Mutations in a minibinder against an MmcQ-like protein

The target is an MmcQ-like protein from Bacteroidota.

Target sequence: MDIELFRDFCLSFPAVTEGLPFGEDTLVFKVEGKMFALINLNKADSFNVKCDPEKAIELREKYDCVKAGYHMNKKHWNTIYFGGINTEFEISLTQKQLKDWIRHSYQLVVSKLPKKIRTELYTELEKMNSES

Starting binder sequence: MSEAERAAADRERAERTLREVDVGLAELRRQGYPQSATAEDVYDIQFGDPDEEPDVPAIMREFARQISQ

Folding the sequences together gives this model.
Amino acid sequence: MDIELFRDFCLSFPAVTEGLPFGEDTLVFKVEGKMFALINLNKADSFNVKCDPEKAIELREKYDCVKAGYHMNKKHWNTIYFGGINTEFEISLTQKQLKDWIRHSYQLVVSKLPKKIRTELYTELEKMNSES
Amino acid sequence: MSEAERAAADRERAERTLREVDVGLAELRRQGYPQSATAEDVYDIQFGDPDEEPDVPAIMREFARQISQ
């Protein structure tokens, strides 16, 4: 995983925009104005995603490379360190697993959008999943 | 008891918090901090839960730390 792959994957979801609301060092991805993913452009060794609070705790216990969100709401945000050696896989964290966590964040944010918008985005997501 | 009244109170509380954060953002902009973030951005990254009691001074201190490198 690198910045280009992370960016391309985040932008592959329906209705995603990117921006620099916190300054030049942090690329932020939003759906309908709500953040679901961020990456630091200078270090590029970690990203932040939202997670269901119960799953967030479970992931932090299971994966040494998953930590509570740094300088953000620790109940809803995880920091994923993909640039170093993760302890569960010894060699590397898989791209599929990283993508699954990003997708979870996108879906979590979409689940809280107004019903009309949510329904449209779910339809687009179902289309993407069936086309794999 | 009423879910509608509780939801309305939560929205009102969130709106007050957003206005207070916006005032703090205006002050940071006068100090030369980046102006691209909105009150919703700051609220989303720091809380994201309308049921929490916001501490706006703490929100603004943490946000300033994030953007001052």

All structures here are computer models, and the effects on binding are predicted from them rather than measured.

What does S36Y do to a binder loop whose serine hydrogen-bonds to the backbone of target L20 and P21? Predicted binding is about the same, so the starting design remains the baseline. The tyrosine only grazes target L20, P21 and G23, and binder I45 loses its packing against target L38 and W77. The serine's hydrogen bonds appear dispensable here.

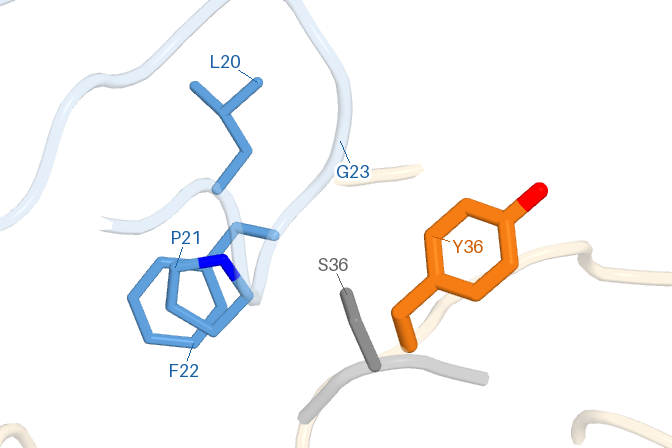
S36Y beside target L20, P21, F22 and G23, with the old side chain in gray, the new one in orange and target residues in blue. Here and below, any dashes link polar atoms that lie close in one sampled model; the text counts only contacts that most of the models share.

How does R65D fare, replacing an arginine in the binder's third helix that brushes target H71? This mutant is a poorer predicted binder. It cannot be placed reliably on the target, and the arginine's faint contact does little to explain why.

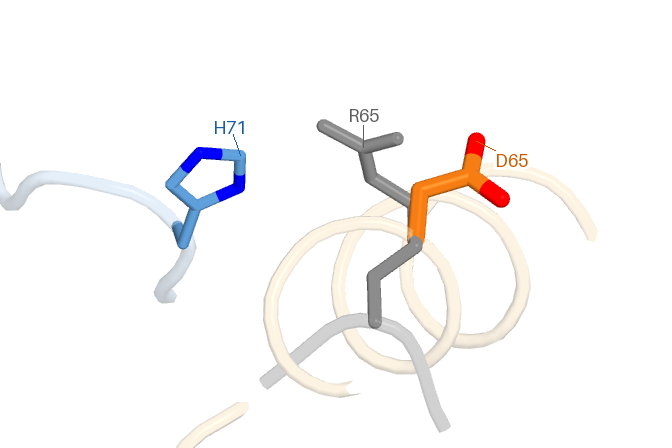
R65D near target H71.

What about E52R/Q69R, when binder E52 lightly touches target N73 and K75, and binder Q69 hydrogen-bonds to target D25? The two loop mutations make a poorer predicted binder with an uncertain binding position. A new positive charge near target K75 or the loss of the D25 bond could contribute, but neither is tested alone.

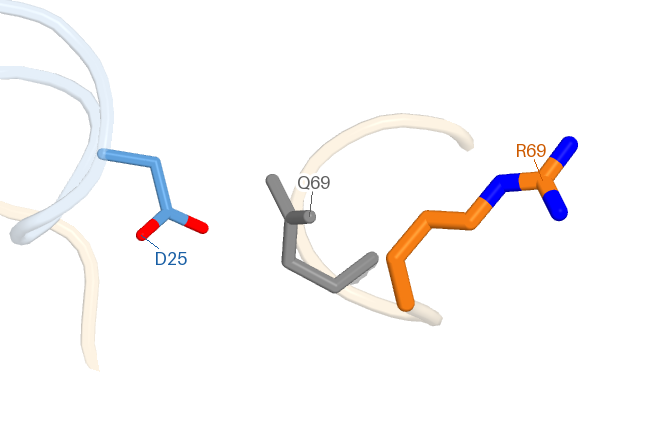
Q69R near target D25, with the mutant overlaid on the baseline's pose.

What happens when F47V shrinks a binder loop residue that skims target N73 and H76? The result is a better predicted binder, which becomes the baseline. Valine makes only faint contact with target N73, but binder D49 gains a hydrogen bond to target H76. Removing a little-used ring may let the loop settle against the target.

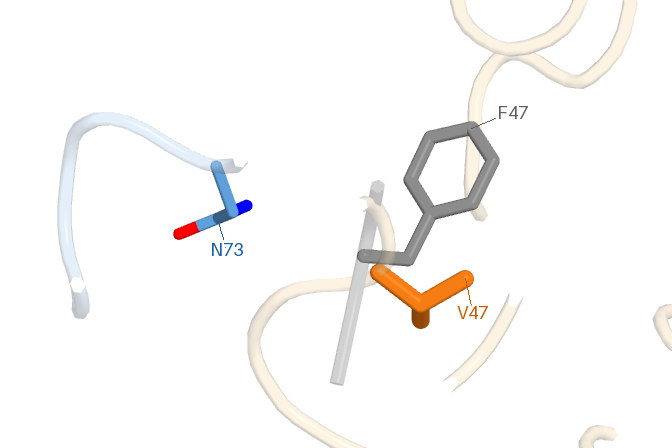
F47V next to target N73.

How does Q46M/E52K compare? Binder Q46, in the second helix, hydrogen-bonds to the backbone of target H71 and through its own backbone to N73, while binder E52 grazes target K75. The mutant is a poorer predicted binder. M46 merely brushes target H71, M72 and N73, K52 finds no lasting partner, and the bonds from binder D49 to target H76 and binder Q69 to target H71 disappear. Methionine cannot reproduce glutamine's side-chain hydrogen bond, a plausible cost, though E52K may share the blame.

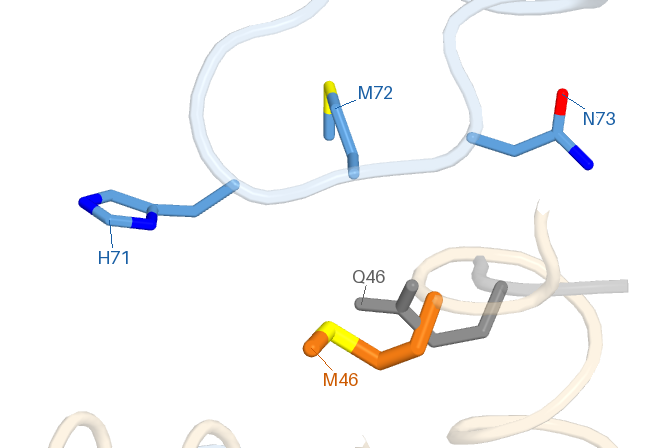
Q46M alongside target H71, M72 and N73.

What comes of A37F/Q69T? Binder loop residue A37 shares a backbone hydrogen bond with target P21 and rests against F22, while binder Q69 hydrogen-bonds to target H71. Together the mutations give a poorer predicted binder. F37 lies against target P21 and F22 without the backbone bond, T69 has no consistent contact, and binder D44 loses its salt bridge to target K50. The bulky ring may displace the loop, although its effect cannot be separated from that of Q69T.

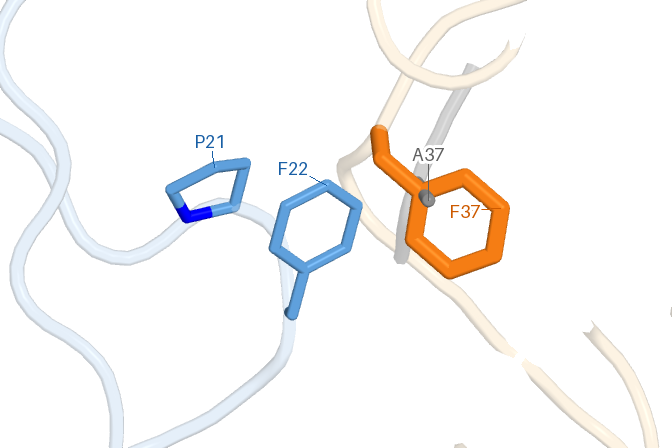
A37F with target P21 and F22.

How does the binder respond to S36T/D41P? Its S36 hydrogen-bonds to the backbone of target P21, and its D41, in the second helix, touches target F22 and M35 and forms a salt bridge with K30. It becomes a far poorer predicted binder, with no dependable placement on the target. Proline removes the charge and tends to disrupt helices, making it the likelier cause, though the pair does not prove that.

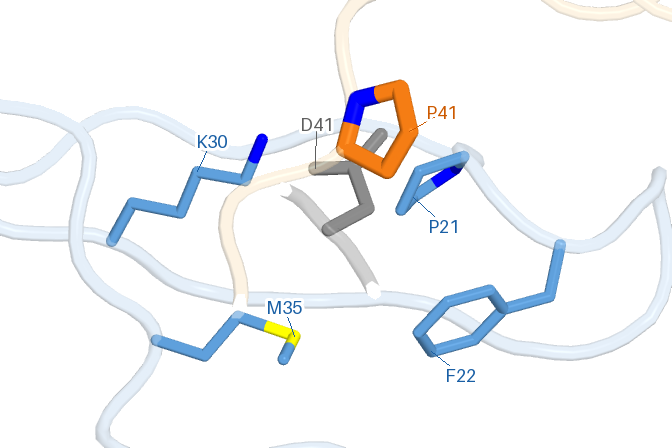
D41P among target P21, F22, K30 and M35.

What is the effect of Q66F, where a glutamine in the binder's third helix leans on target H71? This is a better predicted binder, and Q66F joins F47V in the baseline. The ring reaches target F22 and M72. Binder I45 gains packing against target M35, and binder Q69 against target Y70, while some contacts with target H71 are lost. Covering nonpolar surface with an aromatic ring probably outweighs those losses.

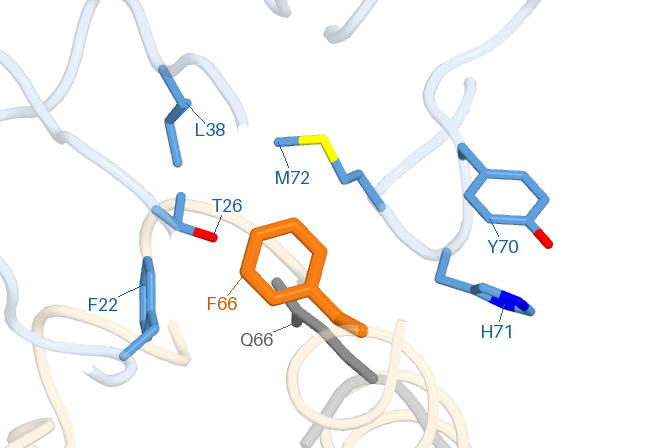
Q66F amid target F22, T26, L38, Y70, H71 and M72.

Where does D44W/R65E rank? Binder D44, in the second helix, touches target M35, hydrogen-bonds to its backbone and to W77, and forms a salt bridge with K50. Binder R65 rests on target H71. The pair yields a better predicted binder, and both mutations are carried forward. W44 spreads across target K34, M35, K50, W77 and V109 and still bonds to the M35 backbone, while E65 stays against target H71. Binder G48 also gains a backbone bond to target H76. Tryptophan's broad ring plausibly more than repays the lost salt bridge, but its contribution is not isolated.

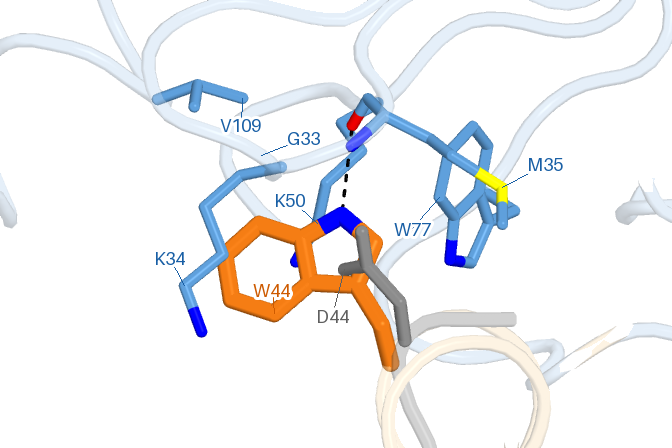
D44W surrounded by target G33, K34, M35, K50, W77 and V109.

What if F66N replaces the binder ring that now contacts target F22, L38, H71 and M72? The mutant is a much poorer predicted binder. Asparagine retains only the H71 contact, and binder E65 and Q69 lose their packing against target H71 and Y70, respectively. A short polar side chain seems unable to cover this largely hydrophobic patch.

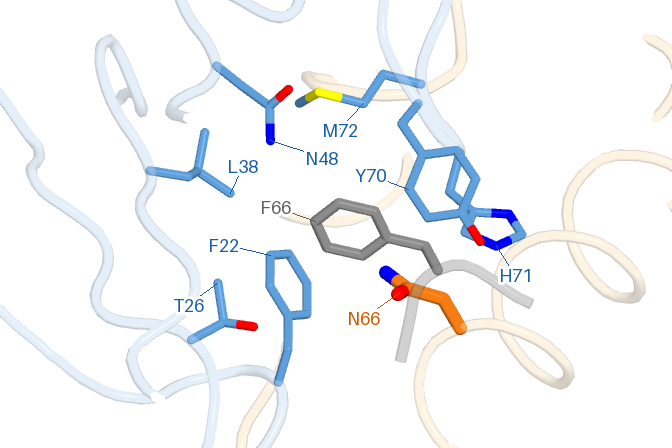
F66N with target F22, T26, L38, N48, Y70, H71 and M72.

And G48A/E62F, given that the backbone of binder loop residue G48 hydrogen-bonds to target H76, while E62 in the binder's third helix touches and hydrogen-bonds to target H71? A far poorer predicted binder results. A48 keeps its backbone bond and adds contact with target N73 and K75, whereas F62 meets target H71 without a hydrogen bond. Binder D49 loses its bond to target H76, and binder F66 comes off target M72. Crowding in the loop, the lost polar contacts or both may be responsible.

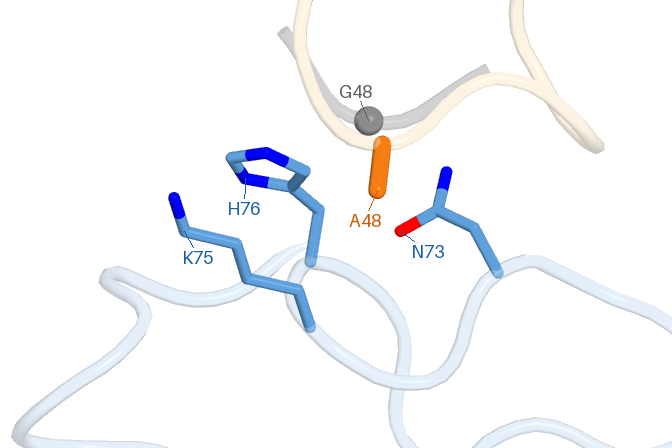
G48A beside target N73, K75 and H76.

What follows from S36I/V47Y, when binder S36 shares a backbone hydrogen bond with target P21 and binder V47 just reaches target N73? The design is a much poorer predicted binder. I36 trades the bond for packing against P21, Y47 only skims target N73 and H76, and binder E62 and F66 lose packing against target H71 and L38, respectively. A penalty for restoring a ring at position 47 would fit the F47V result, but S36I may also matter.

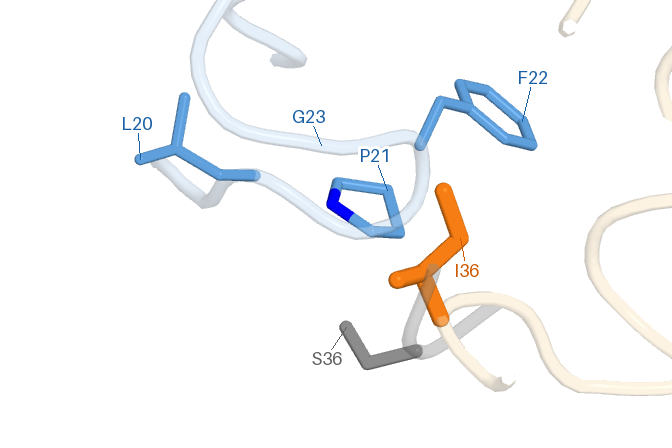
S36I near target L20, P21, F22 and G23.

What does F66V do at the binder's contact with target F22, L38, H71 and M72? It makes a far poorer predicted binder. Valine reaches F22 and H71 but not L38 or M72. Binder D49 also loses its bond to target H76, and binder Q69 its contact with target Y70. Being hydrophobic is apparently not enough here without phenylalanine's size and shape.

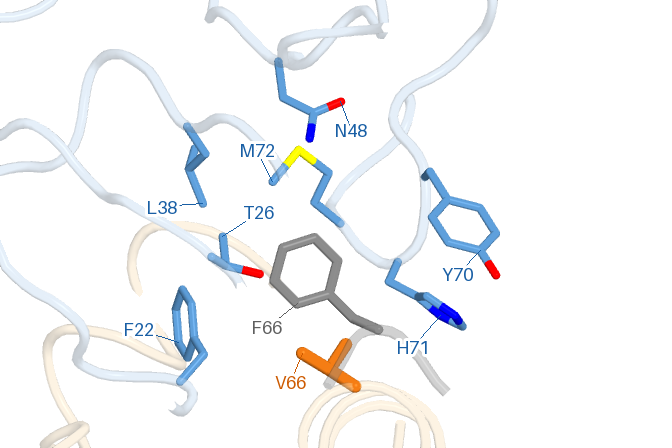
F66V amid target F22, T26, L38, N48, Y70, H71 and M72.

How does D41N/F66I turn out? Binder D41 pairs with target K30 and lies against F22 and M35, while binder F66 covers target F22, L38, H71 and M72. This mutant is a much poorer predicted binder, and its position on the target is unresolved. Asparagine lacks the charge for a salt bridge, and isoleucine may fall short as valine does, so either could account for the decline.

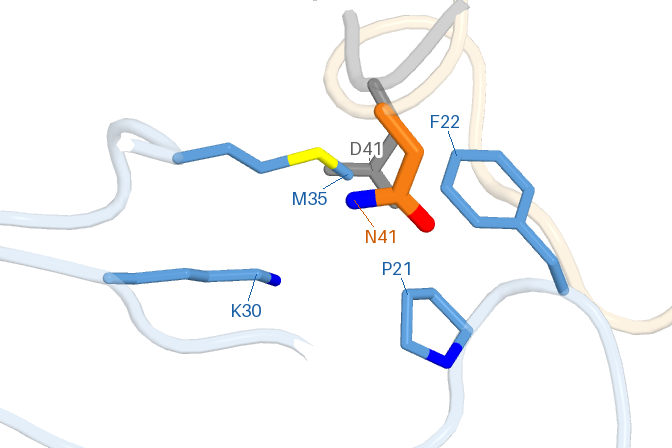
D41N with target P21, F22, K30 and M35.

What does A14R/I45L bring? Binder A14, in the first helix, has no regular target contact. Binder I45, in the second, sits against target F22, M72 and W77 and shares a backbone hydrogen bond with N73. The mutant is a better predicted binder and takes over as the baseline. L45 keeps those contacts and adds packing against target M35 and a backbone bond to W77, although binder D41 comes off target M35 and binder F66 off target L38. R14 lies near the similarly charged target K34, so leucine's fit is the more plausible benefit, but neither mutation is tested alone.

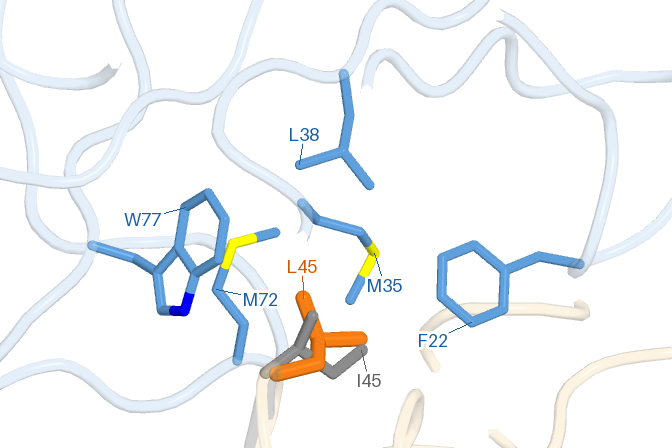
I45L among target F22, M35, L38, M72 and W77.

What happens with S36T/Q46Y, where binder S36 bonds to the backbone of target P21 and binder Q46 hydrogen-bonds to target H71 and N73? The combination is a poorer predicted binder, leaving the baseline unchanged. Both new residues keep those bonds, and Y46 adds packing against target H71 and M72, but binder W44 loses its backbone bond to target W77. These contacts do not clearly explain the outcome.

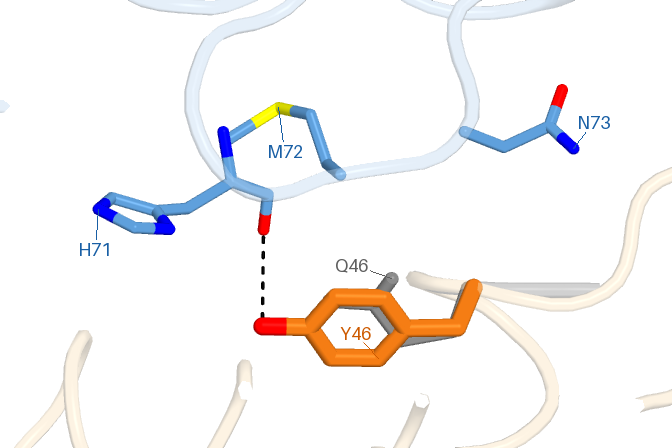
Q46Y next to target H71, M72 and N73.

Which design comes out on top? It carries A14R/D44W/I45L/F47V/R65E/Q66F and is a far better predicted binder than the start, with a confidently modelled interface.

Final binder sequence: MSEAERAAADRERRERTLREVDVGLAELRRQGYPQSATAEDVYWLQVGDPDEEPDVPAIMREFAEFISQ

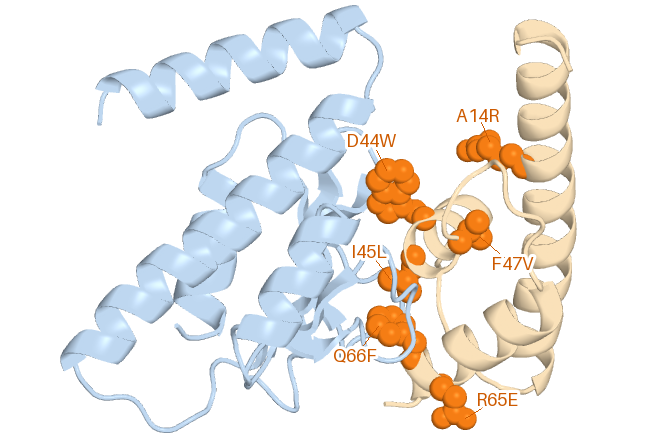
The whole final complex, with the target in pale blue, the binder in pale orange and side chains that differ from the start as orange spheres.

What does this target want from a binder? The predictions favor well-fitted hydrophobic side chains on the binder's second and third helices. The clearest case is F66 against target F22 and M72, where glutamine, asparagine and valine all do worse. The favored design also lays W44 across target K34, M35, K50 and V109, and L45 against target F22, M35, M72 and W77, though the evidence for each comes from a paired mutation.

Around this core, the predictions favor keeping the binder's polar contacts: acidic D41 and D49 opposite target K30 and K75, Q46 and E62 bonded to target H71, and backbone bonds from small A37 and G48 to target P21 and H76. Valine is preferred to a ring at binder position 47. The changes to avoid are shrinking binder F66, placing aspartate at 65 and, less certainly because they come in pairs, proline or asparagine at 41, alanine at 48 and bulky replacements at 37, 46 or 62.